# Mutating a nanobody against a DUF2750 protein

The target is a DUF2750 domain-containing protein from Bacillales.

Target sequence: MKFIKKIMLNRPAEKRLVYFYSMVATDEQVWLLENKHGDLFVTEGDEDYEFLLPVWPSRSFAEMEAANLKKSYKAFNMPLSQFIDHLLVDLEEDGGAAAIFPSEKDTMVQTRKEIKEIIDQMND

Starting nanobody, numbered sequentially rather than by an antibody scheme: QVQLQESGGGLVQAGGSLRLSCTTSGFTFKDYNLSWFRQAPGEEREFVGRIRPRIQRTRYADSVKGRFTISRDNAKNTFYLQMNSLKTEDTAVYYCAARHGLTRDAYWGQGTQVTVSS

Structure prediction before any mutation:
Amino acid sequence: MKFIKKIMLNRPAEKRLVYFYSMVATDEQVWLLENKHGDLFVTEGDEDYEFLLPVWPSRSFAEMEAANLKKSYKAFNMPLSQFIDHLLVDLEEDGGAAAIFPSEKDTMVQTRKEIKEIIDQMND
Amino acid sequence: QVQLQESGGGLVQAGGSLRLSCTTSGFTFKDYNLSWFRQAPGEEREFVGRIRPRIQRTRYADSVKGRFTISRDNAKNTFYLQMNSLKTEDTAVYYCAARHGLTRDAYWGQGTQVTVSS
């Protein structure tokens, strides 16, 4: 288990959000978890969303979360454009939102609009 | 090679029930979002309900919530619309549709007529 990655996971959600955007804007990929049947790992929602979709900035961070789960999940990636324009559209239609780089203590939730605006600003 | 075919439409009295089937071929259910739509003459096509297997979610239009249920049989490559407590305003041609979650390629069935008489 990498010591530096544990330090990042203990940072506040706002700092993890900044790191997430720096990585996905550079790599143009987003990391998720899926089981052997292709079911995406999703979590319970809150007062604003019926469910949340956790996403990670890298394979290694996604794999660190997978190691903590009782059920078997593995990391997979998709292009950032497909995440924003296809998966998030579907997610939003069903009352969900993205949970960005979650930790056990906190998570920032982002909508498609928020994500698209930040990515567009970074490409300027 | 992706094909969808509806069946099970017909004439039914108000208050009755009917089950529509959508038989599919040429794809794996988990890769596709699966929907039912309907269209009455002179009206725009209306969303009825959908299932998104990858995120494990099912959603219905408010007009049919509590009366209609979507289910699937992966072994038969078929998904269903169970329609209960039918009303005359449910009269329409019903279409099944599939849309690939990543490519967004969409496929439609030919439609099946449902007529609810009073």

All structures here are computer models, and the effects on binding are predicted from them, not measured.

Trial 1. With the starting nanobody as the baseline, R54H replaces a CDR2 arginine that forms a salt bridge with target E34 and hydrogen bonds with the backbone of G38 and L40. Predicted affinity is far lower. The variant cannot be placed reliably, but histidine, shorter and mostly neutral, probably fails to maintain the salt bridge.

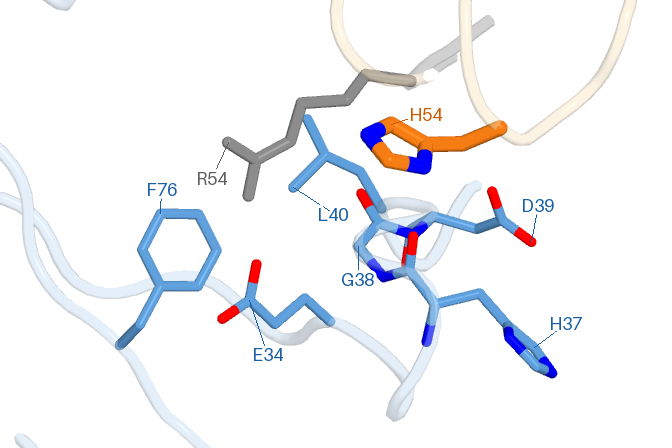
R54H overlaid on the baseline pose near target E34, G38 and L40, with the old side chain gray, the new one orange and target residues blue. Each close-up shows one of several predicted models, with close polar atoms joined by dashes; a bond that most other predictions lack is treated as absent in the text.

Trial 2. Q56G removes a CDR2 side chain that rests against target D39. The modelled interaction gets much weaker, and no dependable pose emerges. Glycine may both forfeit that packing and loosen the loop.

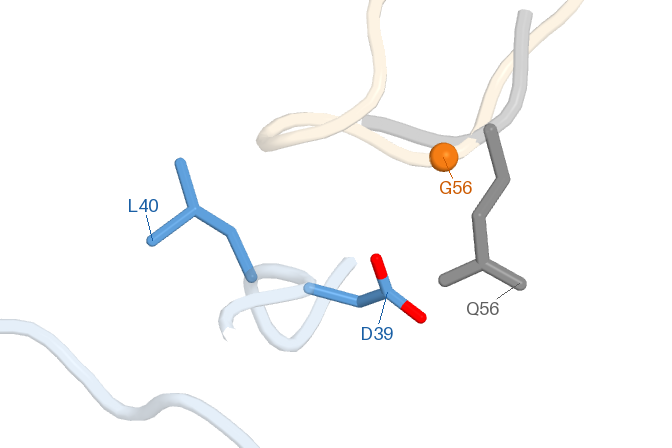
Q56G beside target D39 and L40.

Trial 3. In CDR3, G101K puts lysine in place of a glycine that only grazes target H86 and D90. This is predicted to impair binding severely. The binding geometry is uncertain, though a flexible, charged side chain may be poorly accommodated here.

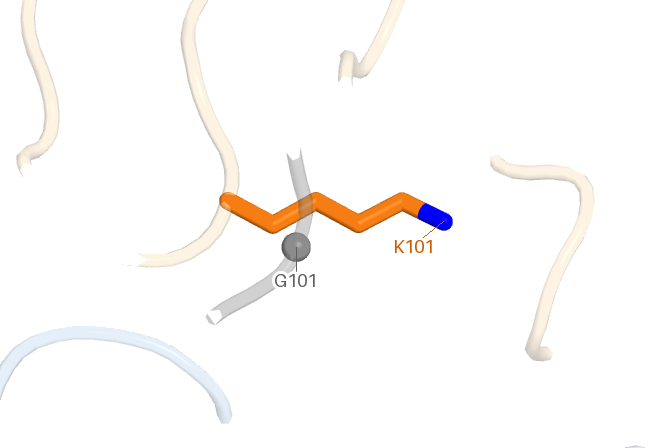
G101K, with no target residue close enough to show.

Trial 4. P53K changes a CDR2 proline that brushes target D39, while R104W changes a CDR3 arginine that lies against target H86 and pairs with D90. Predicted binding is greatly reduced. With no trustworthy pose and neither mutation tested alone, the cause cannot be assigned.

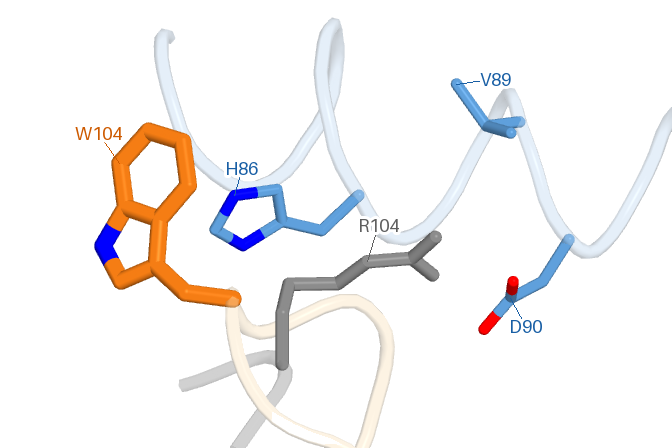
R104W overlaid on the baseline pose near target H86, V89 and D90.

Trial 5. P53R alters only the proline, with its marginal contact to target D39. The modelled interface deteriorates, leaving the nanobody's placement unclear. So light a contact explains little; proline's rigid ring may instead help shape CDR2.

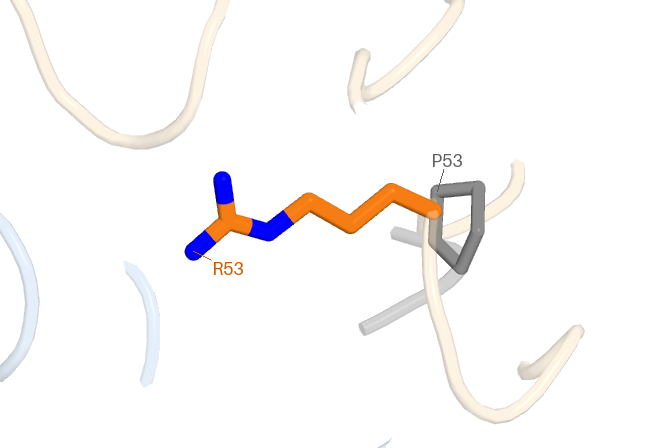
P53R overlaid on the baseline pose, with no target residue near enough to show.

Trial 6. R54N substitutes asparagine for the arginine that pairs with target E34. Predicted affinity falls sharply, and no reliable complex results. Like histidine, asparagine presumably lacks the reach and charge this site favors.

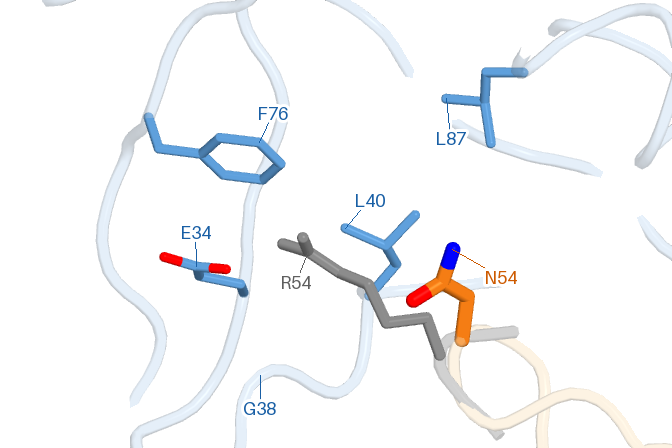
R54N overlaid on the baseline pose near target E34, G38 and L40.

Trial 7. I55L reshapes a CDR2 side chain that touches target F51, L91 and D94. The mutation is predicted to improve binding and enters the baseline. Leucine sits against L87, D90 and L91 on a target helix. Both isomers are hydrophobic, so moving the branch farther from the backbone probably gives a better fit.

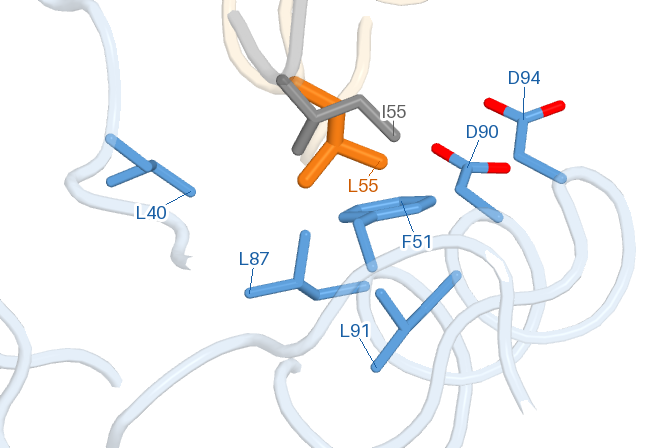
I55L among target F51, L87, D90, L91 and D94.

Trial 8. Q56R replaces a glutamine that, in the new baseline, both contacts target D39 and hydrogen-bonds to the backbone of L40. Predicted binding is reduced, and the pose is uncertain. Although arginine could attract D39, glutamine's size and hydrogen bonding seem to matter more.

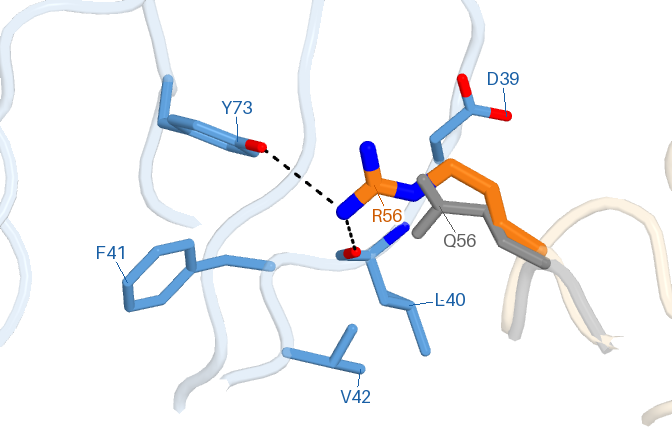
Q56R near target D39, L40, F41, V42 and Y73.

Trial 9. Q56G, now alongside L55, removes the glutamine that meets target D39 and L40. Again the modelled interaction gets far weaker, with no well-defined complex. The glutamine's packing or restraint of the loop apparently matters with either neighbor.

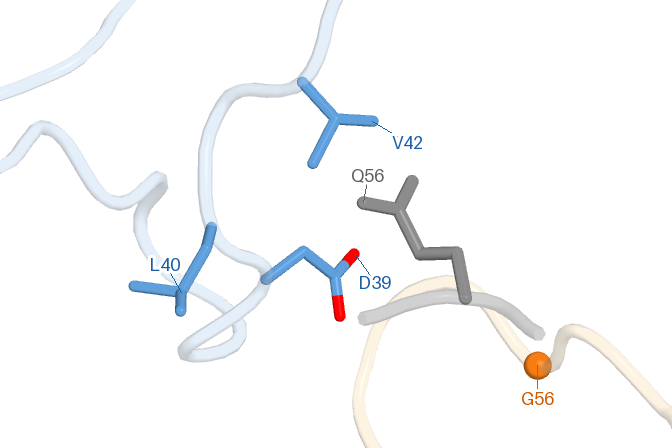
Q56G overlaid on the baseline pose near target D39, L40 and V42.

Trial 10. R57S shortens a CDR2 residue lying against target F51 and D94. Predicted affinity is higher, and the mutation is carried forward. Serine keeps both contacts and adds a hydrogen bond to D94, while binder L102 gains contact with target Q82. Either addition could contribute.

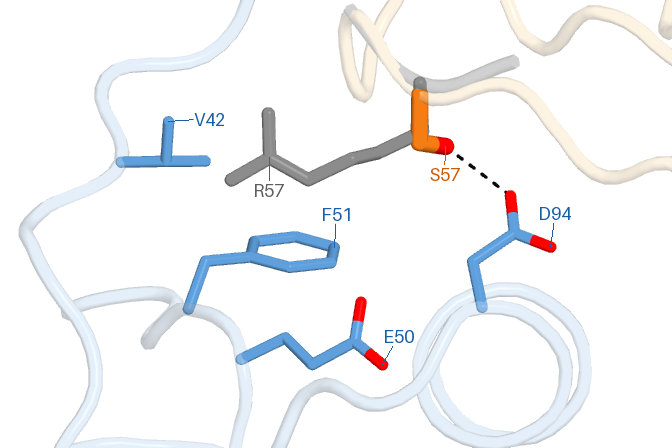
R57S beside target F51 and D94.

Trial 11. R50S and R54N together replace CDR2 arginines that form salt bridges with target D94 and E34, respectively. The modelled interface deteriorates badly, and no credible pose remains. R54N was damaging alone and could account for this, so the effect of R50S is unknown.

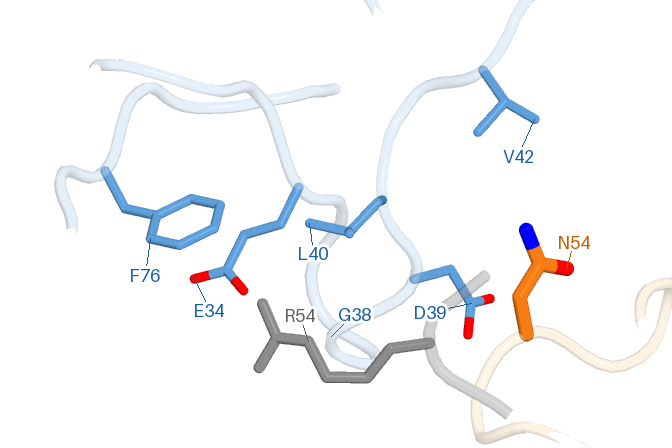
R54N overlaid on the baseline pose near target E34, G38 and L40.

Trial 12. Q56Y and R104Y introduce tyrosines where glutamine meets target D39 and L40 and arginine meets target H86 and D90. The pair is predicted to impair binding greatly. Binder Y104 hydrogen-bonds to D90 and the backbone of H86. Binder Y56 still touches D39 but lacks the hydrogen bond to L40, a possible cause that this trial alone cannot establish.

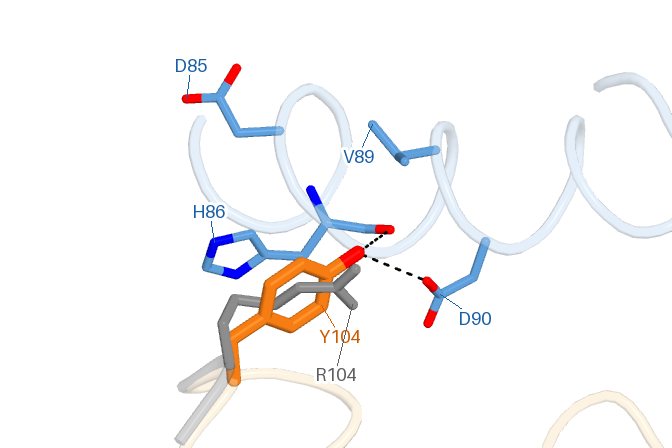
R104Y in the double mutant, near target H86 and D90.

Trial 13. R104Y alone replaces the arginine that rests on target H86 and pairs with D90. The modelled interaction gets stronger, making this the baseline. Tyrosine packs against both residues and hydrogen-bonds to D90 and the H86 backbone. Binder R99 takes up a salt bridge with D90, and these gains seem to outweigh lost contacts of binder K30 and L102 with target G38 and Q82. The comparison also points to Q56Y as the harmful mutation in trial 12.

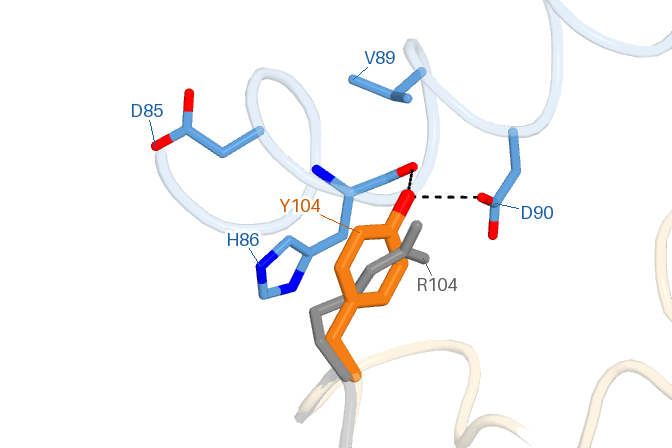
R104Y beside target D85, H86, V89 and D90.

Trial 14. S57R restores arginine where serine contacts target F51 and D94, and G101W enlarges the glycine that skims target H86 and D90. Predicted binding is improved, and both mutations join the baseline. R57 keeps the packing but loses serine's hydrogen bond. W101 reaches target F76, M78 and L87, and binder L102 again meets target Q82. Covering this hydrophobic patch is a plausible benefit, consistent with lysine's poor result at 101, although the two mutations are not tested separately here.

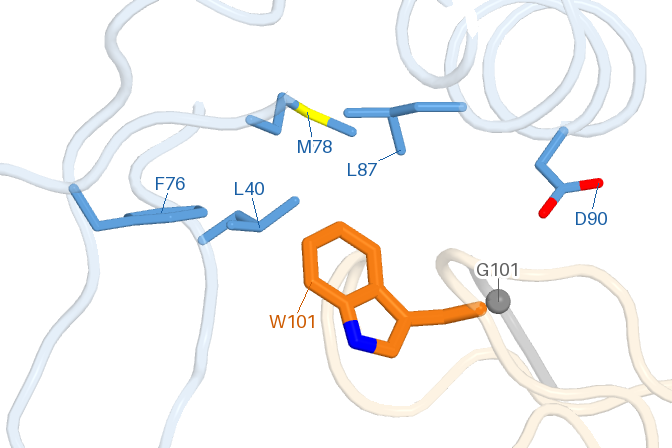
G101W near target F76, M78 and L87.

Trial 15. R52K exchanges a CDR2 arginine that forms salt bridges with target D90, E93 and D94. Predicted binding is essentially unchanged, and the baseline keeps arginine. Lysine still touches D90 but pairs only with E93 and D94. Binder R50 and R59 also lose salt bridges, perhaps offset by new packing of binder L55 and R59 against target L40 and E93.

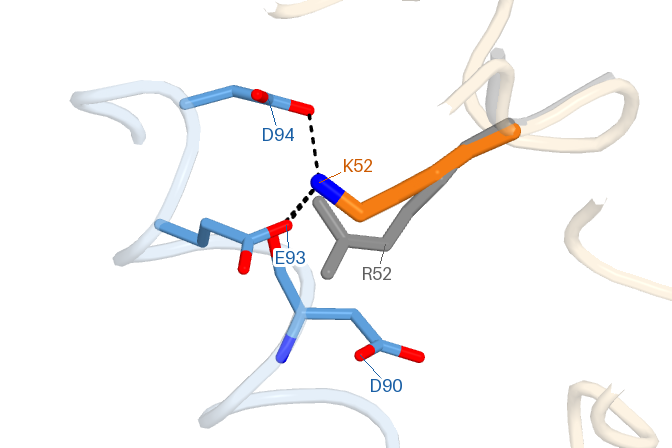
R52K beside target D90, E93 and D94.

The best design comes from trial 14. It differs from the start by I55L, G101W and R104Y, and its predicted affinity is far higher, with a confidently modelled interface.

Final sequence: QVQLQESGGGLVQAGGSLRLSCTTSGFTFKDYNLSWFRQAPGEEREFVGRIRPRLQRTRYADSVKGRFTISRDNAKNTFYLQMNSLKTEDTAVYYCAARHWLTYDAYWGQGTQVTVSS

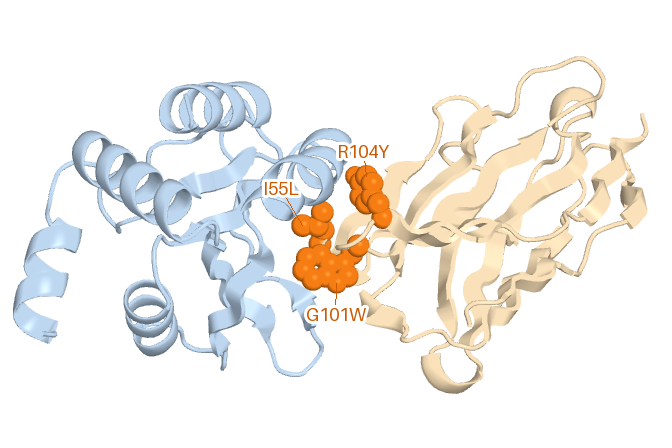
The final complex, with the target pale blue, the binder pale orange and the side chains of binder L55, W101 and Y104 as orange spheres.

The predictions favor a binder that combines positive charge with well-fitted hydrophobic groups in CDR2 and CDR3. Binder R54 pairs with target E34, while binder R50, R52, R59 and R99 engage the acidic target residues E50, D90, E93 and D94. Leucine at binder position 55 and tyrosine at 104 suit the target's helical surface, and glutamine at 56 suits the strand at D39 and L40. Tryptophan at 101 covers a hydrophobic patch, though its individual benefit is inferred. There is some latitude at binder position 52, which accepts lysine, and at 57, where both serine and arginine appear in improved designs.

The predictions argue against shorter, neutral residues at binder position 54, against glycine, arginine or tyrosine at 56, and against indiscriminate positive charge. Despite the acidic target site, arginine at 53 and lysine at 101 each lower predicted affinity.